Biochemist: The target is a putative pterin-4-alpha-carbinolamine dehydratase from Streptomyces: MLSEIEIEAYLEAIPGWERIGDSITRVYGLRPHGYVPLVVHIVDVEQRVGHHADIDLRRDHVRFTITTHAAGGKLTIADFDLARRIERVAALHETKQW

The starting antibody Fv, numbered sequentially along each chain, is: VH: EVQLVESGGGLVQPGGSLRLSCEASEITSKPPLMNWVRQAPGKGLEWVSIIFKKGFTQYADSVKGRFTISRDNSKNTMYLQMNSLRAEDTAVYYCARNKFLRPIGFWGQGTLVTVSS VL: QSVLTQPPSVSAAPGQKVTISCSGSSSKFRLDFISWYQQLPGTAPKLLIYDNDERASGIPDRFSGSKSGTSATLGITGLQTGDEADYYCGTDDFSRLSFVFGGGTKLTVL

Predicted structure:
Amino acid sequence: MLSEIEIEAYLEAIPGWERIGDSITRVYGLRPHGYVPLVVHIVDVEQRVGHHADIDLRRDHVRFTITTHAAGGKLTIADFDLARRIERVAALHETKQW
Amino acid sequence: EVQLVESGGGLVQPGGSLRLSCEASEITSKPPLMNWVRQAPGKGLEWVSIIFKKGFTQYADSVKGRFTISRDNSKNTMYLQMNSLRAEDTAVYYCARNKFLRPIGFWGQGTLVTVSS
Amino acid sequence: QSVLTQPPSVSAAPGQKVTISCSGSSSKFRLDFISWYQQLPGTAPKLLIYDNDERASGIPDRFSGSKSGTSATLGITGLQTGDEADYYCGTDDFSRLSFVFGGGTKLTVL
């Protein structure tokens, strides 16, 4: 179980993500026709690490929301680990700030 | 470019205490994470401690309970309080800052700590 | 927790290519965010490569990084006598919010 100060430290390691209750979320702006390769890459990463985000895909942006349902909907290290990997993938796909 | 300057190194007897300081230039505030890394003479790099912007701290097992990392809220200055010093703590101590999220990317020139009878 | 293993030394002649490996000892330790550092004699370490294959600012492209499975590799082509240094890999231990260095590799240019 992560303490509040530990959660804050993990958030410092993934700037651009924000905490909403027991979830963390991030939005990226999308280039025209760029969202399919991004989402495919993210799903592949999720399968390899065994953890998943809720993905809300819109025409011009995508929102990722992560929590650990198996821990009763609480934040775990796995949520932050996936978030930092999503950050790396987003950078490789040259996403826009939202 | 970021400049990091360590000070406070010196000769101290086993069981003694010493406080190191690291002053950072105010060129950028992007990476919130500050570290101490040490290198014993003729040896490799050993990560010692980190402090996060909001106060979380972590230590290498070899120094837990003896060393305390801190920062001055009003300055770009980080400290390492070293207590119960041992001969194996003899090293050059580098102040280092993360470039982005993960890599230690900016290094000071180091300050020598010698623990000897 | 995690230990990063490097060969103690490597050597090659000027103009040649050399590689330096870095291996994790734990199956829980993923080598997805490896950094590489150069330490010239008598100086502080300098960041060469981060995130496995990204060159730090001002680092020439004859320095490269790659990762395969449980091993990361620093490559140096067009070897120069000025490249003679100690080289360290490093990575975060994210579960502990800490950092770890490899034992270092001494490069000799002969």
């Amino acid at each position: 179980m992560l303490s509040e100060i530990e959660i804050e430290a993990y958030l410092e390691a993934i700037p651009g993500w924000e905490r909403i209750g027991d979830s963390i979320t991030r939005v990226y702006g999308l280039r025209p026709h760029g969202y399919v390769p991004l989402v495919v890459h993210i799903v592949d990463v999720e399968q390899r690490v065994g953890h998943h985000a809720d993905i809300d895909l819109r025409r011009d942006h995508v929102r990722f929301t992560i929590t650990t349902h198996a821990a009763g909907g609480k934040l775990t290290i796995a949520d932050f680990d996936l978030a930092r990997r999503i950050e790396r993938v987003a950078a490789l796909h040259e996403t826009k700030q939202w | 470019e970021v400049q990091l300057v360590e000070s406070g190194g010196g000769l101290v007897q086993p069981g003694g205490s010493l406080r190191l300081s690291c002053e950072a230039s105010e060129i950028t505030s992007k990476p919130p994470l500050m570290n101490w890394v040490r290198q014993a003479p003729g040896k490799g790099l050993e990560w010692v401690s980190i402090i996060f912007k909001k106060g979380f701290t972590q230590y290498a097992d070899s120094v837990k309970g003896r060393f305390t990392i801190s920062r001055d809220n009003s300055k770009n200055t980080m400290y390492l309080q070293m207590n119960s010093l041992r001969a194996e703590d003899t090293a050059v101590y580098y102040c280092a800052r993360n470039k982005f999220l993960r890599p230690i990317g900016f290094w000071g020139q180091g300050t020598l700590v010698t623990v000897s009878s | 927790q995690s230990v990063l293993t490097q060969p103690p030394s490597v050597s090659a002649a000027p103009g040649q290519k050399v590689t330096i490996s870095c291996s994790g000892s734990s199956s829980k330790f993923r080598l997805d965010f490896i950094s590489w550092y150069q330490q010239l004699p008598g100086t502080a370490p300098k960041l060469l490569i981060y995130d496995n294959d990204e060159r730090a600012s001002g680092i020439p492209d004859r320095f490269s990084g790659s990762k395969s499975g449980t091993s990361a590799t620093l490559g140096i082509t067009g070897l120069q006598t000025g490249d003679e240094a100690d080289y360290y890999c490093g990575t975060d231990d994210f579960s502990r919010l800490s950092f770890v260095f490899g034992g270092g590799t001494k490069l000799t240019v002969l």

Structural biologist: All the structures and binding effects here are predicted by a model, not measured in a laboratory.

Biochemist: What happens with H:G55S + L:F33Y + L:D92N, where H: and L: mark the binder's heavy and light chains?

Structural biologist: Computed binding goes down. In CDR-L3, L:Asp92 forms a salt bridge with the target's Arg84, which neutral asparagine loses. In CDR-L1, L:Phe33 lies against Arg84 and Arg85, whereas tyrosine meets Arg88 instead. H:Ser55 gives up glycine's faint contact with Ile5. The lost charge pair is a plausible cause, but the edits are not separated.

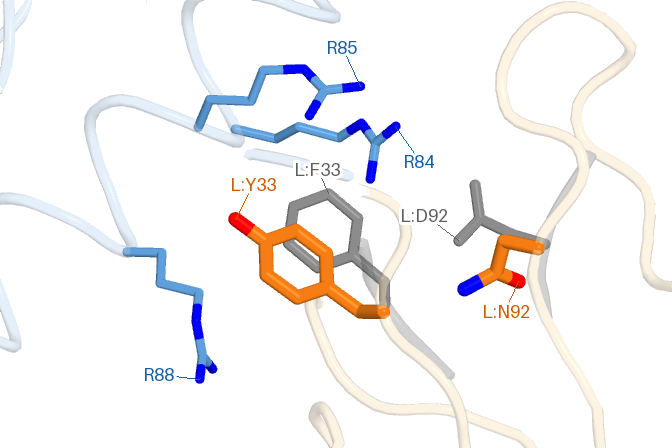
L:F33Y and L:D92N near Arg84, Arg85 and Arg88, with old side chains gray, new ones orange and target residues blue. Here and below, any dashes link polar atoms that lie close in one sampled model; the description keeps to bonds found in a majority of the models.

Biochemist: What about H:F56L?

Structural biologist: It scores above the starting design and becomes the parent. This CDR-H2 position rests on Ile5, Glu6 and Ala9 of the target's N-terminal helix with either side chain. Elsewhere, L:Phe94 reaches Ile77 and L:Asp32 adds a backbone hydrogen bond with Arg88, though L:Glu54 loses its salt bridge there. Smaller leucine may fit the helix surface more easily.

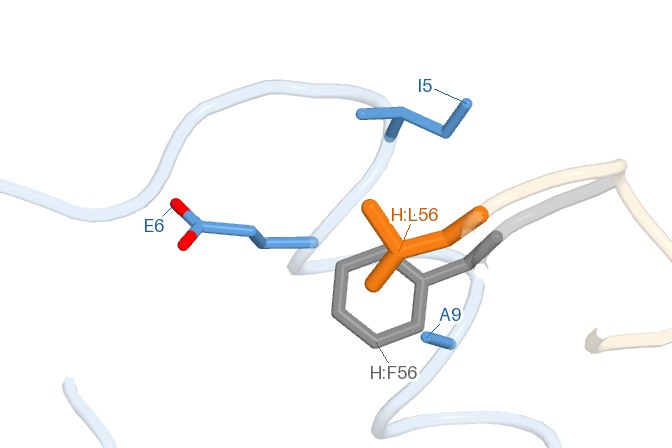
H:F56L beside Ile5, Glu6 and Ala9.

Biochemist: And H:L101Q + L:F33Y + L:L97F?

Structural biologist: Computed binding falls. In CDR-H3, H:Leu101 touches Pro15, while polar glutamine only grazes Ala13 and Arg88. L:Tyr33 adds Arg88 to its arginine contacts, and L:Phe97 extends from Tyr10 to Glu6 and Ala9. However, L:Asp32 loses its bonds to Arg85 and Arg88, and H:Leu56 leaves Glu6. The broader aromatic contacts bring no net benefit in this combination.

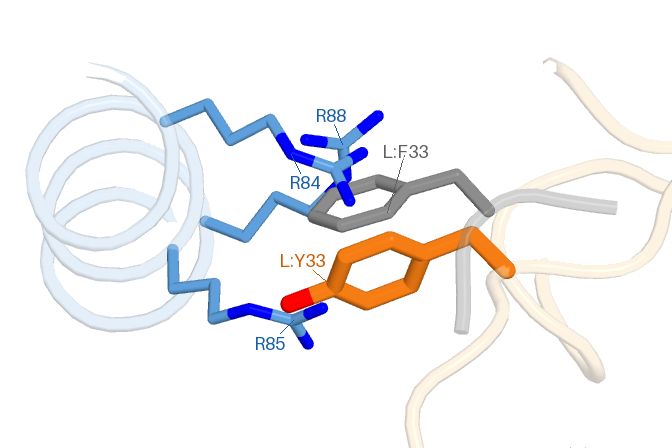
L:F33Y with Arg84, Arg85 and Arg88.

Biochemist: How does H:K54V + L:L31R + L:L97F fare?

Structural biologist: It scores below the parent. H:Val54 keeps lysine's backbone hydrogen bond with Glu12 and spreads from Glu8 onto Ala9 and Glu12, but removes a positive charge beside these glutamates. L:Arg31 contacts Val49 and Arg85, unlike the parent's leucine, while bringing positive charge to an arginine-rich patch. L:Phe97 adds Glu6. Either charge change could outweigh the added contacts.

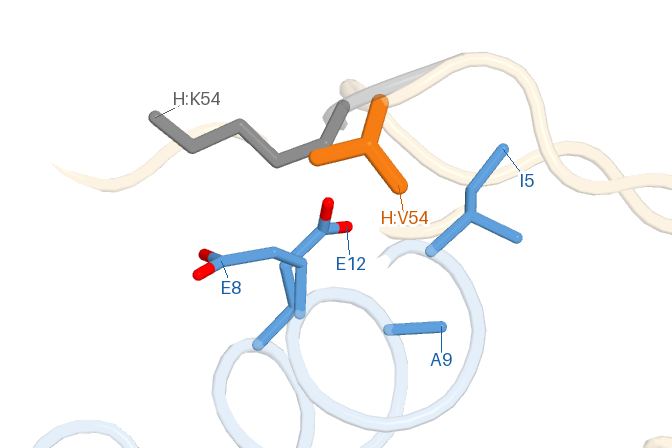
H:K54V among Ile5, Glu8, Ala9 and Glu12.

Biochemist: What does H:L56Y do?

Structural biologist: Computed binding goes down, so leucine stays. Tyrosine covers the same Ile5, Glu6 and Ala9, while the backbone hydrogen bond between L:Asp32 and Arg88 disappears. With both phenylalanine and tyrosine below leucine, I infer that this spot prefers an aliphatic side chain to a ring.

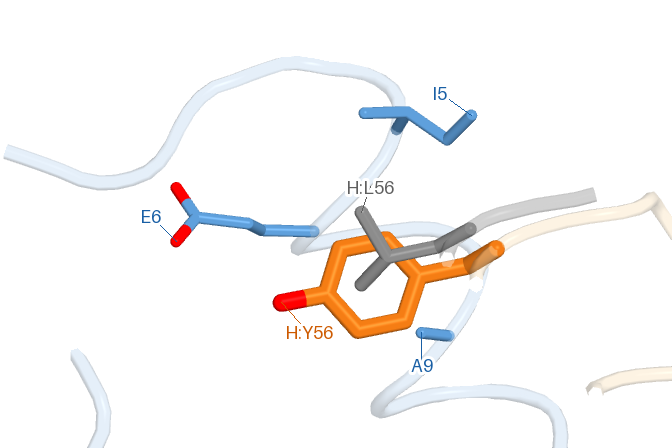
H:L56Y against Ile5, Glu6 and Ala9.

Biochemist: What of H:F52N + L:R30W + L:F94W?

Structural biologist: It scores far below the parent, and the model cannot place it reliably. In the parent, H:Phe52 covers Ala9 and Glu12, and L:Arg30 sits near the like-charged Arg85. L:Phe94 spans two helices, touching Tyr10 on one and Ile77, Phe80, Asp81 and Arg84 on the other. Asparagine may supply too little nonpolar surface, or tryptophan may crowd that junction.

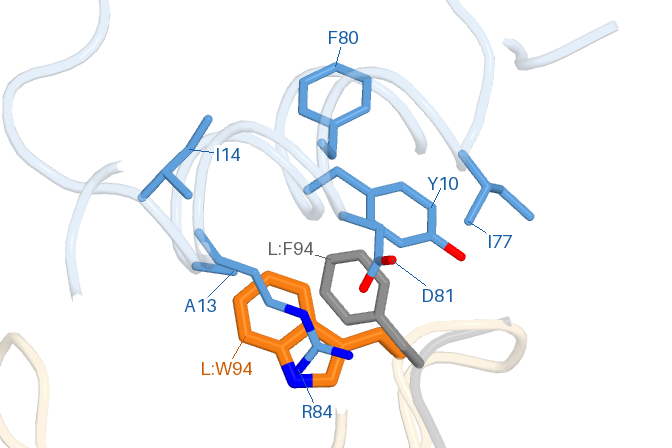
L:F94W, laid onto the parent's pose, with Tyr10, Ala13, Ile14, Ile77, Phe80, Asp81 and Arg84.

Biochemist: And H:F100L?

Structural biologist: Computed binding drops. Neither side chain holds a steady target contact at this CDR-H3 position, although L:Asp32 again loses its hydrogen bond with Arg88. The ring might support the loop's shape, but the contacts leave this result largely unexplained.

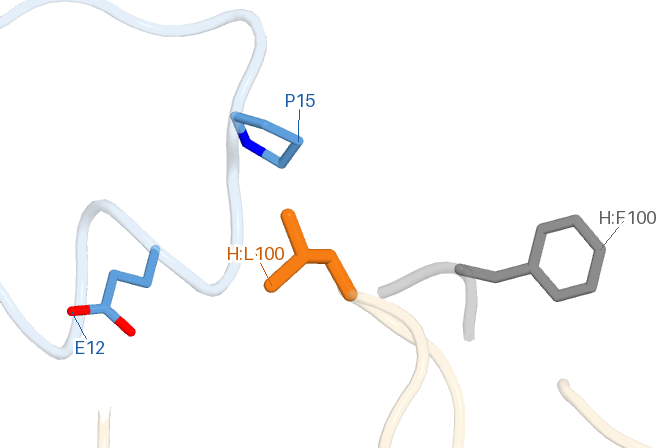
H:F100L near Glu12 and Pro15.

Biochemist: What comes of H:P31K + H:R102T + L:D32G?

Structural biologist: Computed binding goes up, and this variant becomes the parent. H:Thr102 removes a positive charge that sat close to Arg84. L:Gly32 gives up aspartate's salt bridge with Arg85 and hydrogen bond with Arg88, yet its neighbors gain: L:Leu31 meets Val49 and makes a backbone hydrogen bond with Arg85, and L:Phe33 reaches Arg88. Heavy-chain position 31 has no lasting contact either way. Reduced repulsion or a resettled CDR-L1 could explain the gain, but no edit can be credited alone.

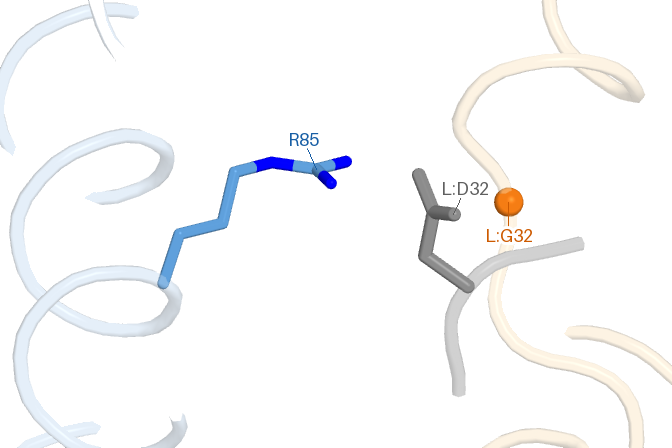
L:D32G beside Arg85.

Biochemist: How about L:D92S?

Structural biologist: Computed binding goes down sharply. Serine cannot keep the salt bridge with Arg84, and CDR-L1 loosens too: L:Leu31 leaves Val49 and Arg85, and L:Phe33 leaves Arg85. This single edit suggests that the aspartate helps position the light chain, consistent with the earlier decline in the variant carrying asparagine.

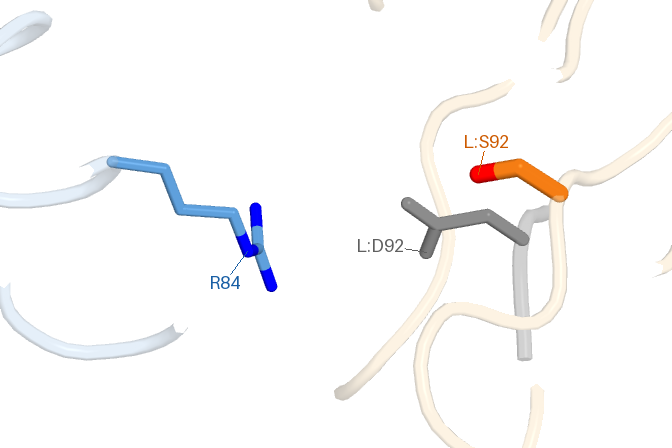
L:D92S next to Arg84.

Biochemist: What happens with H:L33F + L:F94M + L:R96L?

Structural biologist: It scores far below the parent, and the binder shifts on the target. L:Met94 keeps only Tyr10, losing the ring's contacts with Ala13, Ile77, Phe80, Asp81 and Arg84. H:Phe33 brushes Ala9 and Ala13 where leucine brushed Glu12, and L:Leu96 loses arginine's light touch on Tyr10. The backbone hydrogen bond from L:Ser95 to Tyr10 also goes. Losing the ring between the helices seems the likeliest cause.

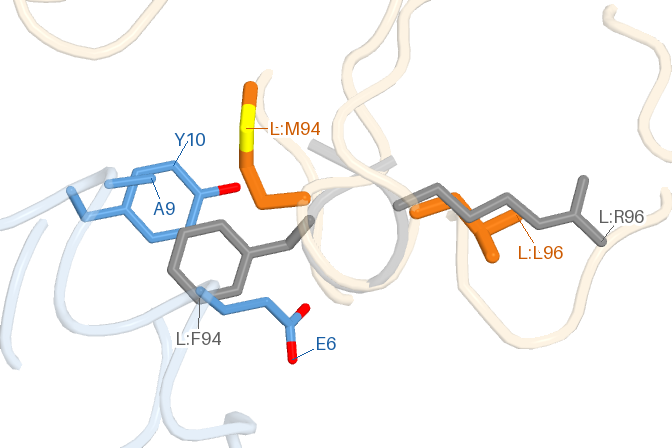
L:F94M and L:R96L with Glu6, Ala9 and Tyr10, the old binder laid onto the new pose.

Biochemist: And L:R30E?

Structural biologist: Computed binding is essentially unchanged, and the parent stays. L:Arg30 only skims Arg48, and glutamate finds no steady partner. Reversing a charge near target arginines sounds attractive, but this position is probably too peripheral to benefit.

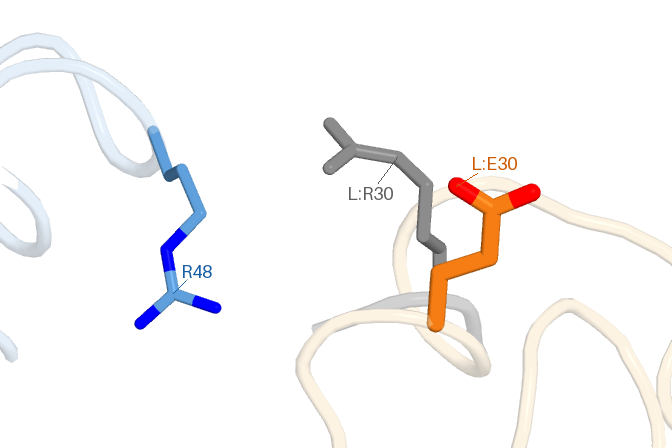
L:R30E near Arg48.

Biochemist: What about H:F52P + L:R30V + L:F94I?

Structural biologist: Computed binding falls steeply, with no dependable placement of the binder. Proline replaces the ring over Ala9 and Glu12 and constrains the CDR-H2 backbone, while branched isoleucine replaces the flat ring between Tyr10 and Phe80. Since light-chain position 30 tolerates a charge reversal, I suspect the phenylalanine replacements more than the valine.

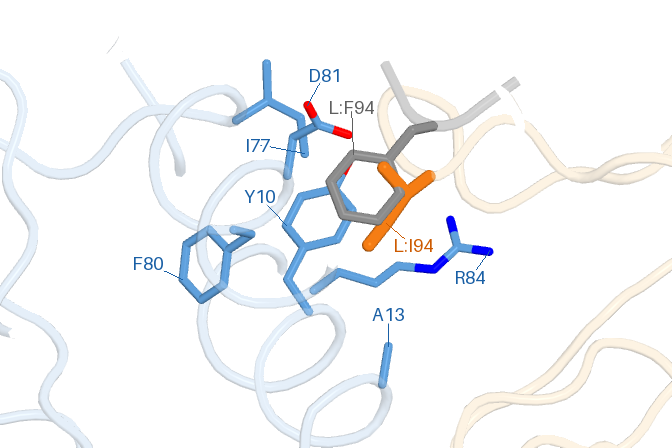
L:F94I among Tyr10, Ala13, Ile77, Phe80, Asp81 and Arg84.

Biochemist: How does H:F52V do alone?

Structural biologist: It scores far below the parent, and its position on the target is unresolved. Alanine's tiny side chain leaves room on the helix at Ala9, and valine is probably too short to fill that space and reach along Glu12 as phenylalanine does. A change here is enough by itself to undo the predicted complex.

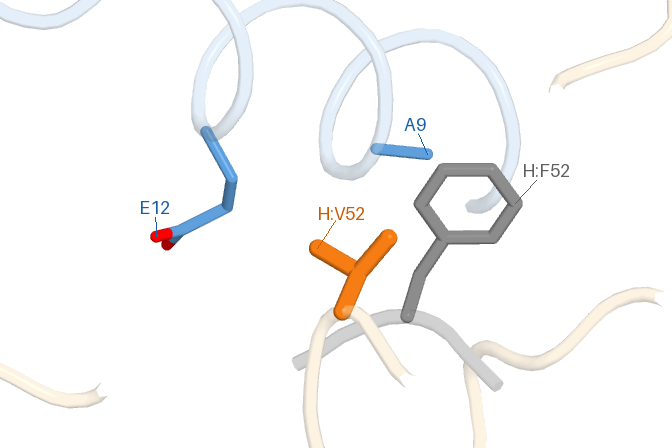
H:F52V by Ala9 and Glu12.

Biochemist: And L:F33V?

Structural biologist: Computed binding goes down a long way. L:Phe33 lies across Arg84, Arg85 and Arg88, whereas valine touches only Arg84, and L:Leu31 loses Val49 and Arg85. An aromatic face can lie along arginine side chains and attract their positive charge, which a small aliphatic group is poorly equipped to do.

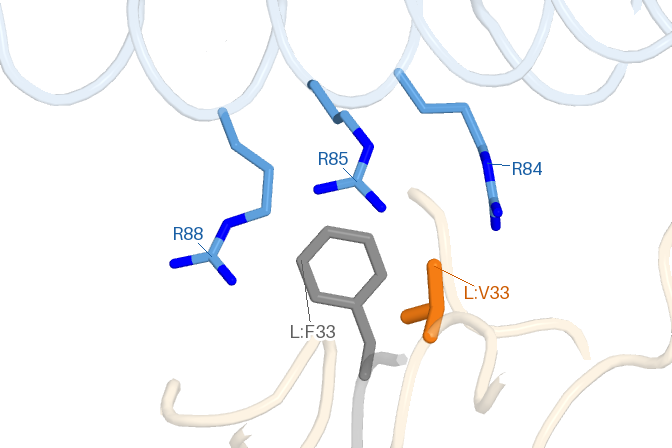
L:F33V with Arg84, Arg85 and Arg88.

Biochemist: What does H:F52M give?

Structural biologist: A score far below the parent's, with the binder displaced. Methionine loses Ala9 and only grazes Glu12. L:Glu54 gains a salt bridge with Arg88, but L:Phe33 leaves that arginine and L:Leu31 loses its contacts. Methionine is longer than valine and also nonpolar, so the ring's broad, rigid shape appears to matter.

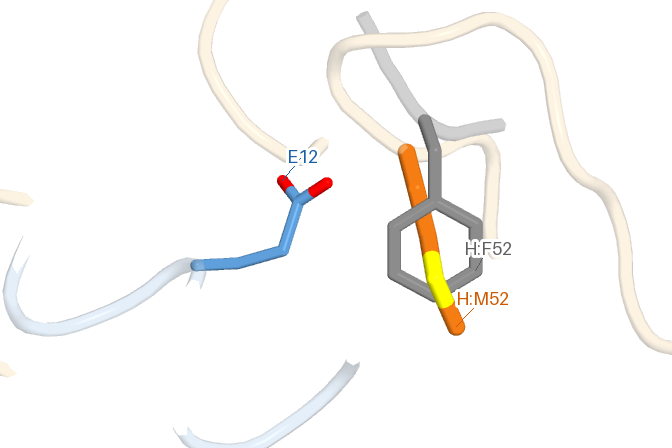
H:F52M near Glu12, the old binder laid onto the new pose.

Biochemist: What about L:F33N?

Structural biologist: Computed binding drops heavily, and no trustworthy binding arrangement emerges. Asparagine could in principle accept hydrogen bonds from arginine, but it probably lacks the surface to cover Arg84, Arg85 and Arg88 as phenylalanine does.

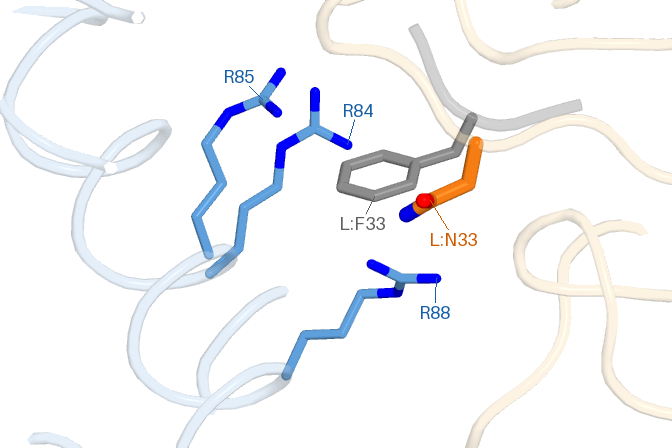
L:F33N, laid onto the parent's pose, with Arg84, Arg85 and Arg88.

Biochemist: And H:K54N + L:L31E + L:F33D?

Structural biologist: It scores far below the parent. L:Glu31 trades leucine's Val49 contact and backbone hydrogen bond for a salt bridge with Arg85. L:Asp33 replaces the ring's packing with salt bridges to Arg84 and Arg88. H:Asn54 leaves Glu8 and hydrogen-bonds to the backbone of Ile5. Exposed charge pairs compete with water and may not repay the lost packing, though the edits share the result.

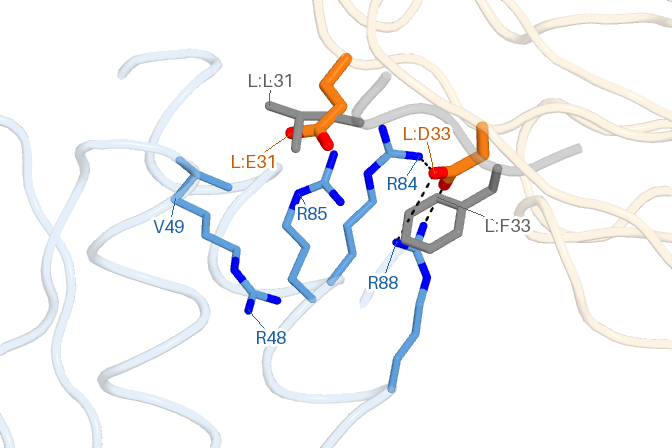
L:L31E and L:F33D among Arg48, Val49, Arg84, Arg85 and Arg88.

Biochemist: Which design comes out best overall?

Structural biologist: The one carrying H:P31K + H:F56L + H:R102T + L:D32G, which scores above the start and has a confidently predicted interface: VH: EVQLVESGGGLVQPGGSLRLSCEASEITSKKPLMNWVRQAPGKGLEWVSIIFKKGLTQYADSVKGRFTISRDNSKNTMYLQMNSLRAEDTAVYYCARNKFLTPIGFWGQGTLVTVSS VL: QSVLTQPPSVSAAPGQKVTISCSGSSSKFRLGFISWYQQLPGTAPKLLIYDNDERASGIPDRFSGSKSGTSATLGITGLQTGDEADYYCGTDDFSRLSFVFGGGTKLTVL

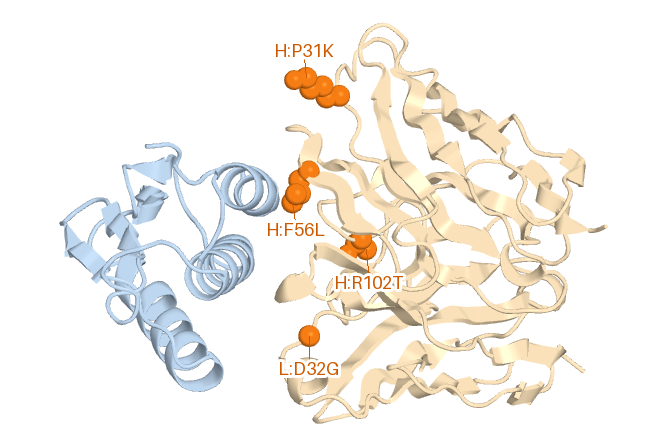
The whole final complex, with the target pale blue, the binder pale orange and side chains that differ from the start as orange spheres.

Biochemist: So what does this target want from a binder?

Structural biologist: The predictions favor nonpolar coverage of its helices, with one well-placed charge pair. On the N-terminal helix, that means H:Phe52 over Ala9 and Glu12, aliphatic H:Leu56 on Ile5, Glu6 and Ala9, and H:Phe100, which in this design touches Tyr10, Glu12 and Ala13. On the arginine-rich helix, it means L:Phe33 across Arg84, Arg85 and Arg88, with L:Asp92 paired to Arg84. L:Phe94 links the two helices and looks worth keeping, though it is only ever changed alongside other residues.

The predictions disfavor replacing the rings of H:Phe52 or L:Phe33 with aliphatic or small polar groups, neutralizing L:Asp92, and putting an aromatic residue at heavy-chain position 56. More tentatively, they favor removing the positive charge at heavy-chain position 102, near Arg84. Extra salt bridges are no dependable substitute for packing against this target's arginines.